# Designing a minibinder for Campylobacter NAD kinase

The target is NAD kinase from Campylobacter.

Target sequence: MIDFSSLDCALVTTKDASTQKDAILKLEQILSHLGITMLLENHSAKELGRNDGLSKDEIFSRTKLVICLGGDGNYIGACRKFWEYGAYLFGVHTGRLGFLTDVVIDECAVFLAELKNGKFYLQQPKFLQAKLIKGQNFISKLAFNDITLMREKINSITQIDAFLDGKYFNSYIGDGLIISSPMGSTAYNMSAGGAIMHPQCEIYAITPVCSHALTQRPLILPSNFEVEFRSNDDVVVLMDGQDYVGLKDYDSLKVGISQTSINLIRRMGHDYFDVLRQKLRWGHQ

Starting binder sequence: MVKFFKSLVEEYKMIKEKIKEEKDNLSEEKLEKIKEHQESFERNKDDAKKVLKKLENGEGDEEDNKEKAASNLSEMQPASIMMRKLLR

Predicted structure:
Amino acid sequence: MIDFSSLDCALVTTKDASTQKDAILKLEQILSHLGITMLLENHSAKELGRNDGLSKDEIFSRTKLVICLGGDGNYIGACRKFWEYGAYLFGVHTGRLGFLTDVVIDECAVFLAELKNGKFYLQQPKFLQAKLIKGQNFISKLAFNDITLMREKINSITQIDAFLDGKYFNSYIGDGLIISSPMGSTAYNMSAGGAIMHPQCEIYAITPVCSHALTQRPLILPSNFEVEFRSNDDVVVLMDGQDYVGLKDYDSLKVGISQTSINLIRRMGHDYFDVLRQKLRWGHQ
Amino acid sequence: MVKFFKSLVEEYKMIKEKIKEEKDNLSEEKLEKIKEHQESFERNKDDAKKVLKKLENGEGDEEDNKEKAASNLSEMQPASIMMRKLLR
Repeated sequence: MIDFSSLDCALVTTKDASTQKDAILKLEQILSHLGITMLLENHSAKELGRNDGLSKDEIFSRTKLVICLGGDGNYIGACRKFWEYGAYLFGVHTGRLGFLTDVVIDECAVFLAELKNGKFYLQQPKFLQAKLIKGQNFISKLAFNDITLMREKINSITQIDAFLDGKYFNSYIGDGLIISSPMGSTAYNMSAGGAIMHPQCEIYAITPVCSHALTQRPLILPSNFEVEFRSNDDVVVLMDGQDYVGLKDYDSLKVGISQTSINLIRRMGHDYFDVLRQKLRWGHQ
Repeated sequence: MVKFFKSLVEEYKMIKEKIKEEKDNLSEEKLEKIKEHQESFERNKDDAKKVLKKLENGEGDEEDNKEKAASNLSEMQPASIMMRKLLR
């Protein structure tokens, strides 16, 4: 188990530091009072008018702790960027509770003290993996929340055929489809009508997007299943809304759950269902 | 990235037209939810436009700007889907 009792520096990361200046400076003061030096990526330092930014190698030679300031999207970006460094991450917000950014900035001092005393637990979700197949070769990409296959051309209808172990099982005709991890189930997947999947479940889902067929439903599969998709249409593949790839440049796309995970720090009192109630207004009306 | 952004913006124009056509047939609850998604879409559209312009001009850190633009696009797409579902 990682030990934070001697923690003396931590990376603070955000999408756009210029829009978060007051929050970053407040967090720096909180960290300083605990004897923790705030580290910044080069781009964040520049956005703040500072010259003390560091490279990723310099940061992770000094710390494994990453504090993500902003929304869930910023947190996911940090997970994608820093998993290779063995990062341990938690998310901080200034007023908008996220599914991942669940530490209020005013409570950071208490939480950091708890962290230094070993009062935390780890959530270690696995990334989705997209394999773009061409002949005997493939390119692998990771997604935290989702892999989407979407029509590239507005007003077009796409057909995407799905195979398991080489055997056809469905065609997705419409705007496209979403492959969602449990961690991603409350994002795009939920908007498209997919089920919320608890993070402890070893599953993933294929959720149709604006399906032409009324009989299509989200399909939940075991995490060890690898599904292959093929299409003759212009289809764009996106990993967490990034890494835009045209499927036409490849023979097929294989998706599944990878063996790659990321370390998410959770407060001992964290209540997943309380977050759902607040975010989704469950128990009201 | 730019091509996908333009596609989302064009789709949103069609959504706005449909909102005008169906306004009298939608409940106040649905109209309020549509408005929330419109605000989210437009905010992210404006932010993405600025970042994509920086990428075209070679301004700033290319990888960081790509991540910023992608983050905005990842918010625009679900908002568009939700508006289309509410209009049904």

All structures and outcomes here are computational: a prediction, rather than an experiment, decides how each design fares.

## The binder's third helix

What happens when M82E puts a negative charge into the binder's third helix? Predicted binding stays about the same. The starting binder cannot be placed reliably on the target with either methionine or glutamate here, so there are no contacts to compare. The starting sequence remains the working design, the best so far and the one that receives the next mutation.

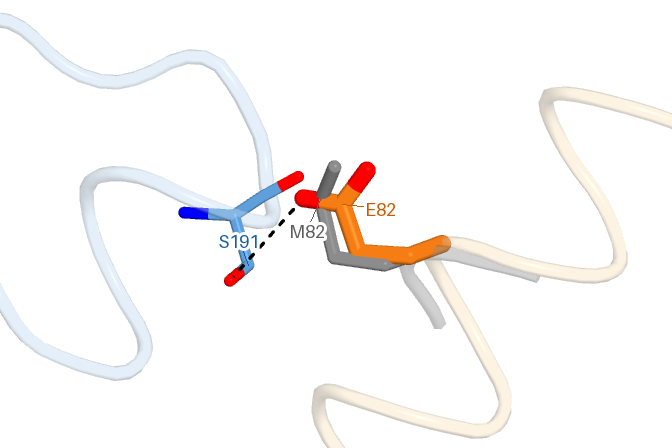
Binder mutation M82E with target S191, showing the old side chain in gray, the new one in orange and the target in blue. Dashes in these pictures mark polar contacts in a single prediction; the text goes by what most predictions agree on, which may be fewer bonds.

Does D64E, earlier in the same helix, make a difference? It is predicted to leave binding essentially unchanged. Glutamate keeps the charge and reaches one carbon farther, but the binder's position is still uncertain. The mutation is set aside.

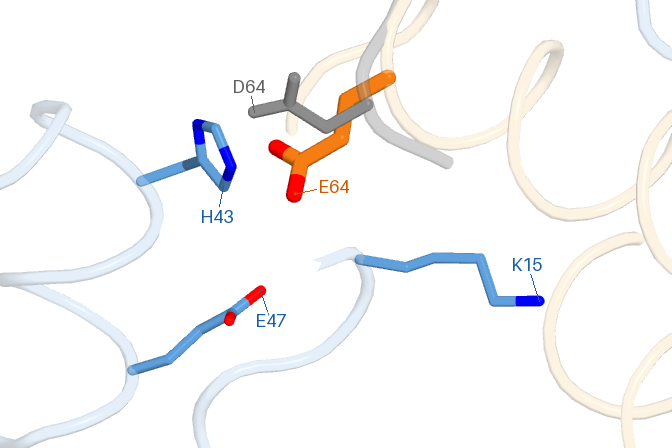
Binder mutation D64E with target K15, H43 and E47.

How does the binder respond to I81H? Again, no appreciable change in binding is predicted. Trading a branched hydrocarbon for a polar ring in helix 3 still yields no dependable arrangement, so I81 stays.

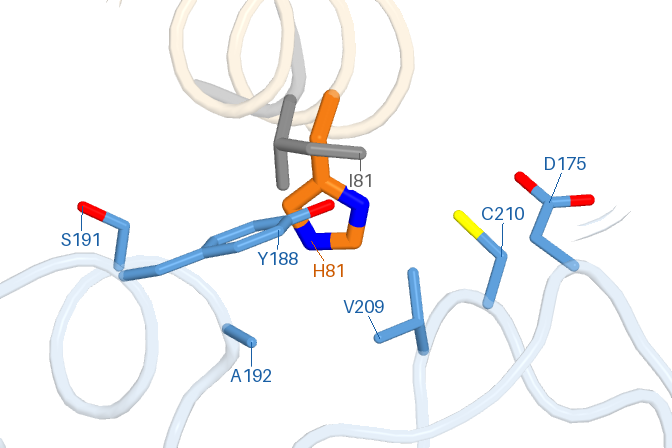
Binder mutation I81H with target D175, Y188, S191, A192, V209 and C210.

What does P78Q do within this helix? It is predicted to strengthen binding greatly. The binder now has a well-defined position, with its Q78 resting against target Y188. Proline lacks the backbone NH needed for a helical hydrogen bond, so removing it may regularize the helix, while glutamine offers a side chain that can lie along the tyrosine ring. This design cannot separate those two effects. P78Q enters the working design.

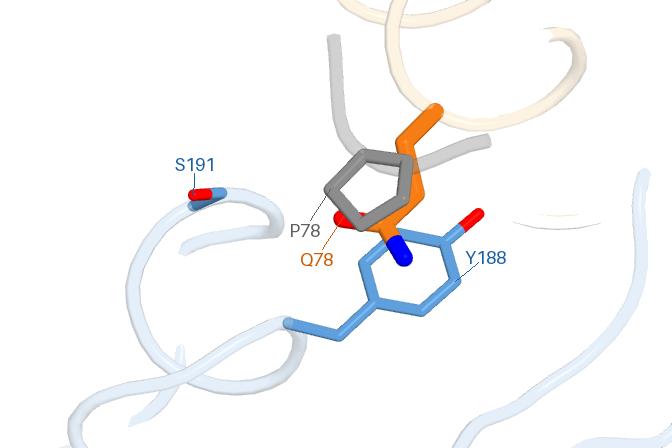
Binder mutation P78Q with target Y188 and S191.

What follows when S71A removes a hydroxyl from helix 3? The mutation is predicted to weaken binding. Both serine and alanine form a backbone-to-backbone hydrogen bond with target G241, and binder K3 even gains a contact with target K153 and a salt bridge with target D234. These contacts do not explain the decline. S71 is retained.

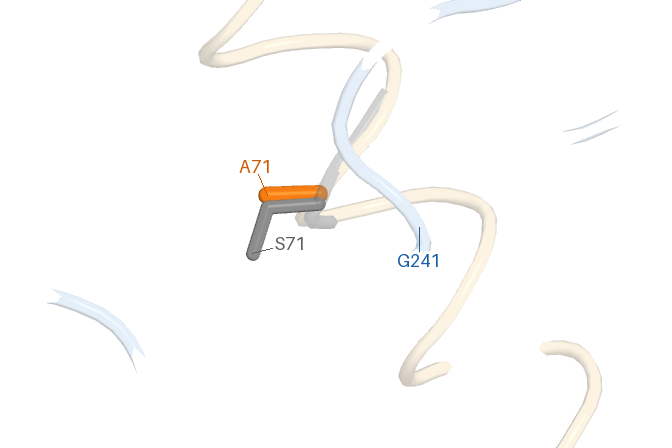
Binder mutation S71A with target G241.

How does I81F fare at the position where histidine was tried? Phenylalanine is predicted to strengthen binding. Isoleucine touched only target V209, whereas the ring spreads across target Y188, S191, A192, V209 and C210. Elsewhere, binder A70, L73 and Q77 gain contacts with target D243, Y244 and Y188 respectively, while binder M82 leaves target S191.

A broad nonpolar ring probably fills this largely hydrophobic patch more completely. Histidine was tried while P78 was still present and the binder's position was uncertain, so it offers no fair comparison. I81F joins P78Q in the working design.

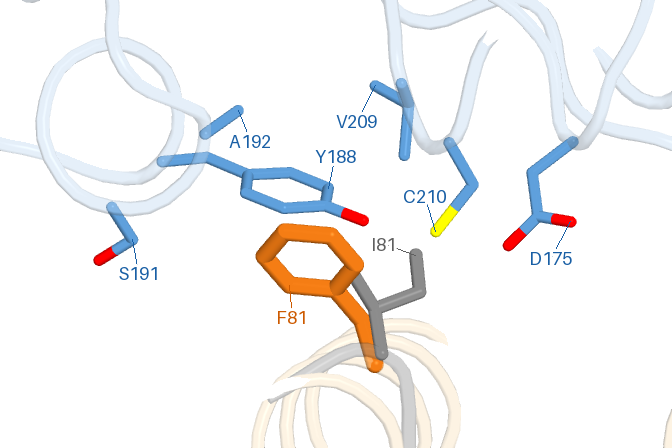
Binder mutation I81F with target D175, Y188, S191, A192, V209 and C210.

## The binder's C-terminal end

What is the effect of neutralizing a charge late in helix 3 with R84Q? Predicted binding weakens sharply. Binder R84 forms a salt bridge with target D175, although it also lies near the positive charge of target R151. Glutamine removes that like-charge pairing and hydrogen-bonds to R151, but gives up the salt bridge. Binder L73 also loses target Y244, while binder K68 gains a salt bridge with target E47.

The attraction to D175 appears to be worth more than relief from the neighboring positive charge. R84 stays.

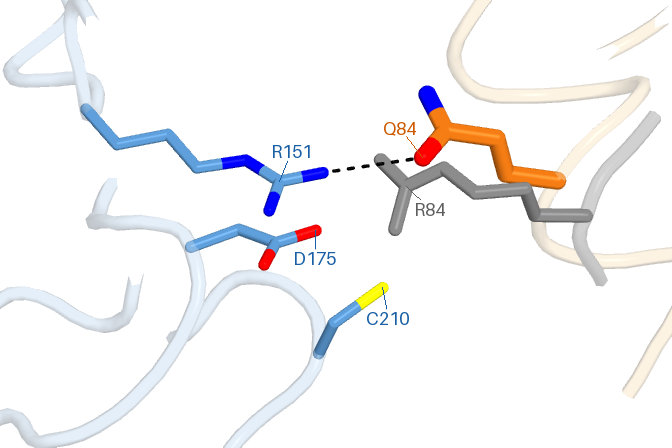
Binder mutation R84Q with target R151, D175 and C210.

And what about R88L, at the binder's last residue? Binding is predicted to be much the same. The arginine sits in a loop and only grazes target C210, and leucine makes no consistent contact. Unlike R84, this arginine has no salt bridge to the target to lose. The working design is unchanged.

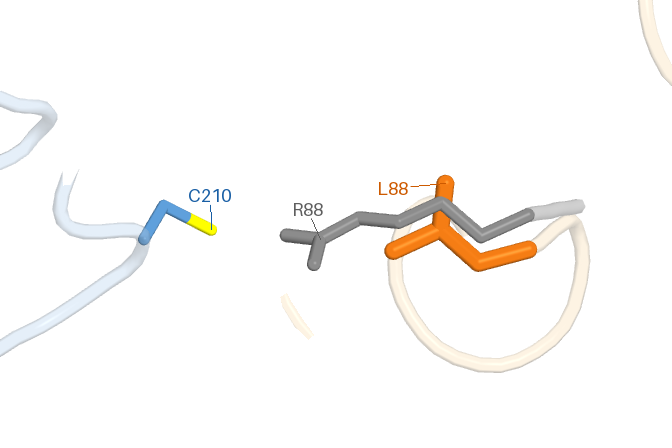
Binder mutation R88L with target C210.

## The start of the binder's first helix

What do K3E/F5Y do together in helix 1? The pair is predicted to strengthen binding. Binder position 3 lies against target E152 as either lysine or glutamate, and position 5 has no lasting target contact with either aromatic ring.

The contacts leave the gain unexplained. Glutamate is generally favorable near a helix's N-terminus, and tyrosine makes an exposed ring more polar, but neither mutation was tried alone, so neither can take the credit. Both are carried forward.

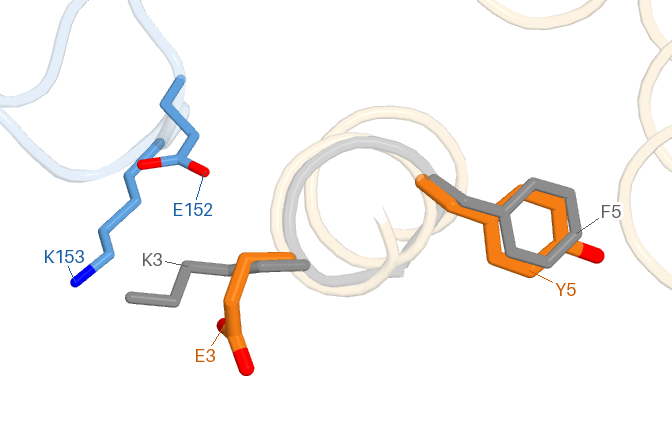
Binder mutations K3E/F5Y with target E152 and K153.

What happens between those positions with F4V? A large loss of binding strength is predicted. Binder F4 contacts target E152, V236 and Y244, but valine reaches only Y244. Helix 3 is affected too: binder L73 loses target Y244, and binder F81 loses target S191. Valine is hydrophobic, yet it seems too small to span this surface and support the neighboring helix. F4 is kept.

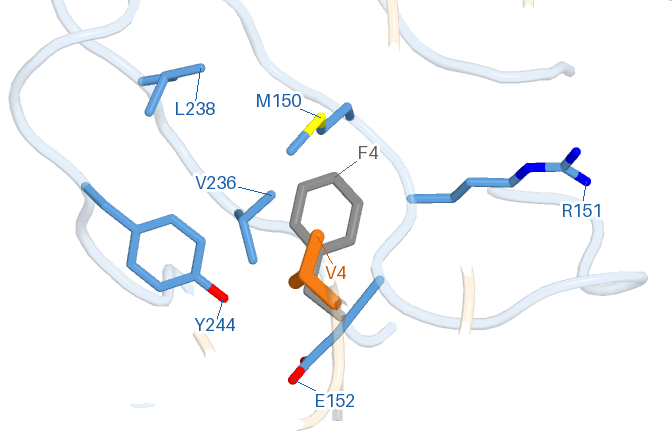
Binder mutation F4V with target M150, R151, E152, V236, L238 and Y244.

How does F4R/Q78R, with a new arginine in each of helices 1 and 3, compare? This design is predicted to weaken binding greatly. Previously, binder F4 lay against target E152, V236 and Y244, and binder Q78 against target Y188. Now the binder can no longer be positioned with confidence. Charged groups may be poorly suited to these partly nonpolar surfaces, though the damage cannot be assigned to either mutation alone. Neither is adopted.

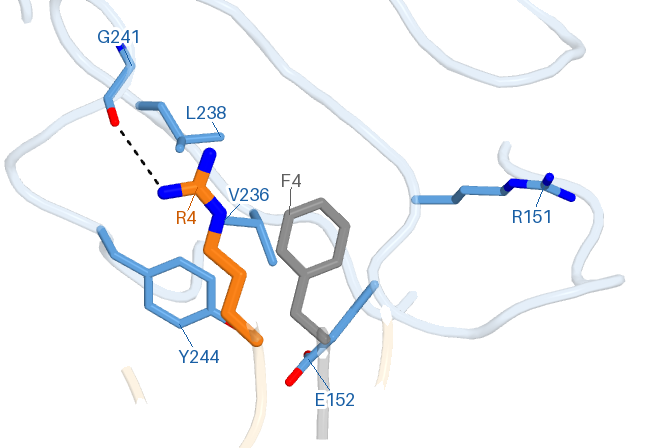
Binder mutation F4R, from the F4R/Q78R design, with target R151, E152, V236, L238, G241 and Y244.

## The middle of the binder's third helix

What does shortening a side chain with Q77A do? It is predicted to weaken binding. Binder Q77 lies against target M150 and Y188 and also hydrogen-bonds to Y188. Alanine only brushes the tyrosine, so both the lost surface and the lost hydrogen bond could contribute. Q77 remains.

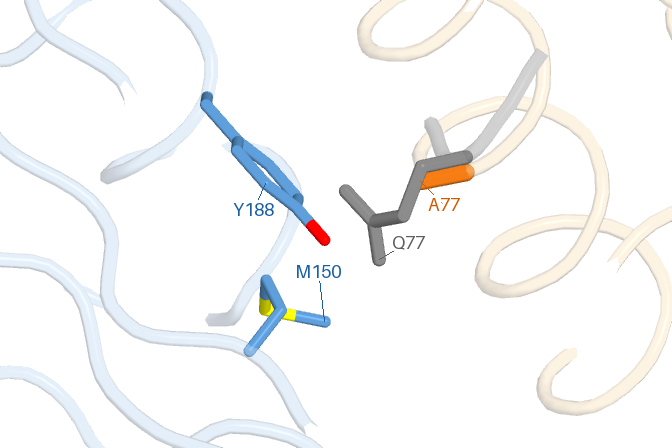
Binder mutation Q77A with target M150 and Y188.

How does Q77L behave at the same position? Leucine, too, is predicted to weaken binding. It preserves the contacts with target M150 and Y188, but cannot form the hydrogen bond. Taken with alanine, this suggests that filling the space is not enough and that glutamine's polar tip matters. The working design keeps Q77.

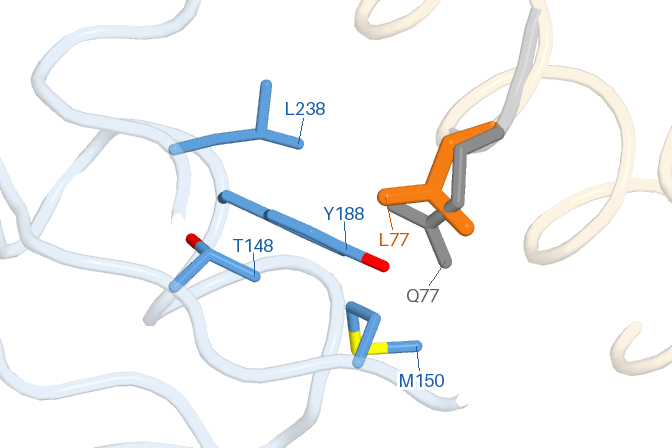
Binder mutation Q77L with target T148, M150, Y188 and L238.

One helical turn earlier, what comes of L73Q? Here predicted binding becomes much weaker. Binder L73 sits against target Y244, whereas glutamine finds no steady partner, and binder E3 loses its contact with target E152 as well. Leucine's nonpolar surface probably suits the tyrosine ring better than an amide does. L73 is retained, and the preference is the reverse of that at position 77.

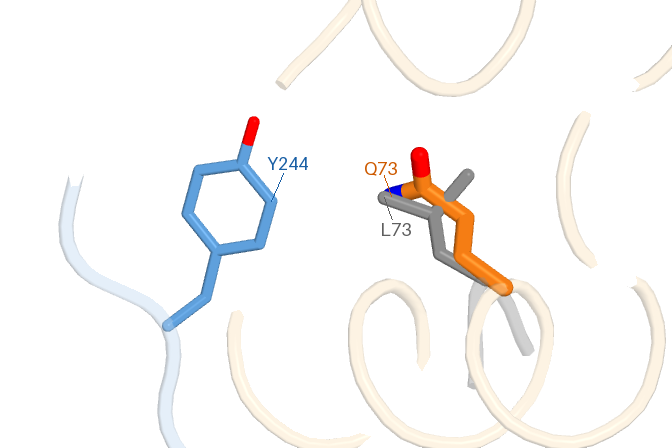
Binder mutation L73Q with target Y244.

Back at position 77, what does Q77P do? Proline is predicted to weaken binding severely. It makes only a glancing contact with target Y188, losing the hydrogen bond and the contact with target M150. Binder F81 also loses Y188, and binder E11 comes close to the like charge of target D175.

The penalty exceeds that of alanine or leucine, plausibly because proline disturbs the helix in addition to removing glutamine's interactions. The mutation is dropped.

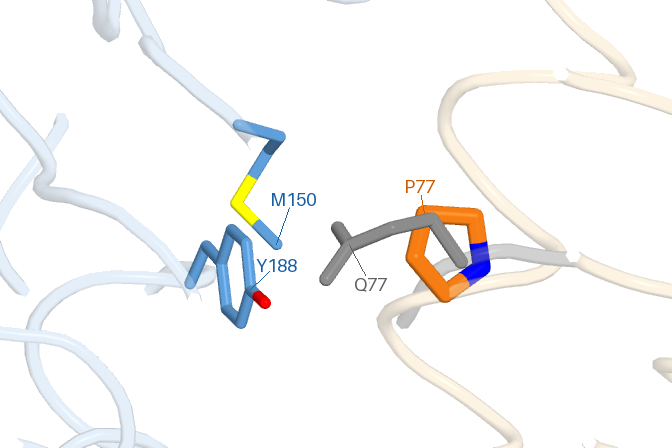
Binder mutation Q77P with target M150 and Y188.

## Farther along the binder's first helix

Does M14Q alter the picture in helix 1? Predicted binding holds roughly level. Methionine rests against target I154, while glutamine just skims target I154 and N155, and binder E3 loses target E152. These contacts seem to contribute little, but the mutation offers no advantage, so M14 stays.

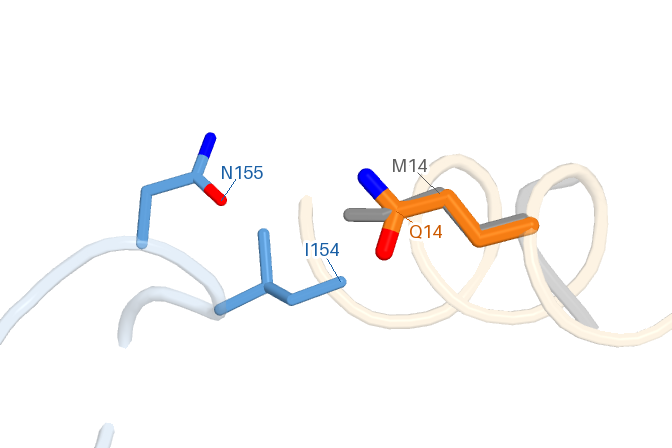
Binder mutation M14Q with target I154 and N155.

What happens when E11D keeps the charge but shortens the side chain? The change is predicted to weaken binding. Both residues touch target I154, but only glutamate forms a salt bridge with target R151. Binder E10 also loses I154, and binder R84 loses both its salt bridge with target D175 and its proximity to R151.

Glutamate's extra reach may support a network of alternating charges, with binder E11 and R84 facing target R151 and D175. E11 is kept.

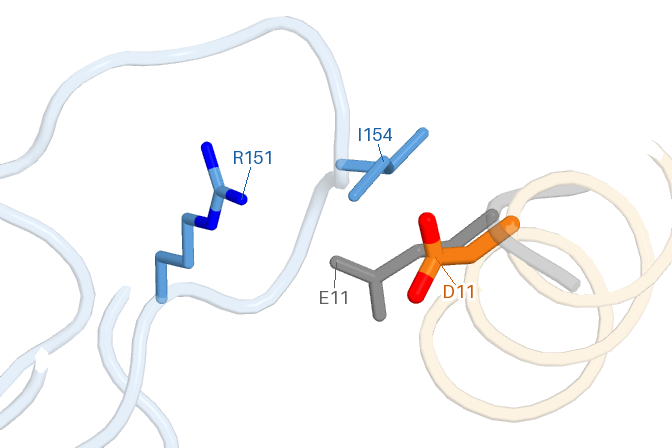
Binder mutation E11D with target R151 and I154.

## The interface as a whole

The best design carries K3E/F5Y/P78Q/I81F. It is predicted to bind far more strongly than the starting sequence, with a confidently modelled interface.

Final binder sequence: MVEFYKSLVEEYKMIKEKIKEEKDNLSEEKLEKIKEHQESFERNKDDAKKVLKKLENGEGDEEDNKEKAASNLSEMQQASFMMRKLLR

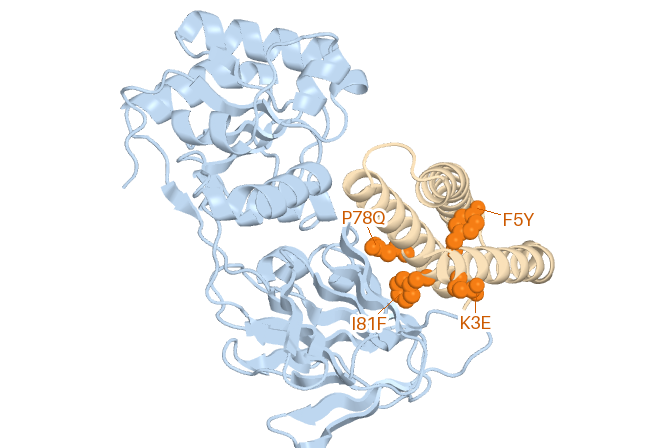
The final complex, with the target in pale blue, the binder in pale orange and the side chains that differ from the start as orange spheres.

The predictions favor a binder that brings helices 1 and 3 to the target together. Its main nonpolar contacts come from a large aromatic residue at position 81, covering the target patch around Y188, A192 and V209, and from F4 and L73, which both meet target Y244. Shrinking F4 or making L73 polar is strongly disfavored.

Around target Y188, the predictions favor glutamine at binder positions 77 and 78, with Q77 supplying a hydrogen bond. Charged partners need the right sign and reach: binder R84 for target D175, and binder E11 for target R151. Serine is preferred to alanine at binder position 71, and E3/Y5 is preferred as a pair, although the contacts explain neither preference.

Binder positions 14 and 88 tolerate the substitutions tried. The predictions argue against proline at 77 or 78, paired arginines at 4 and 78, and any of the tested replacements that give up a salt bridge or the hydrogen bond to target Y188.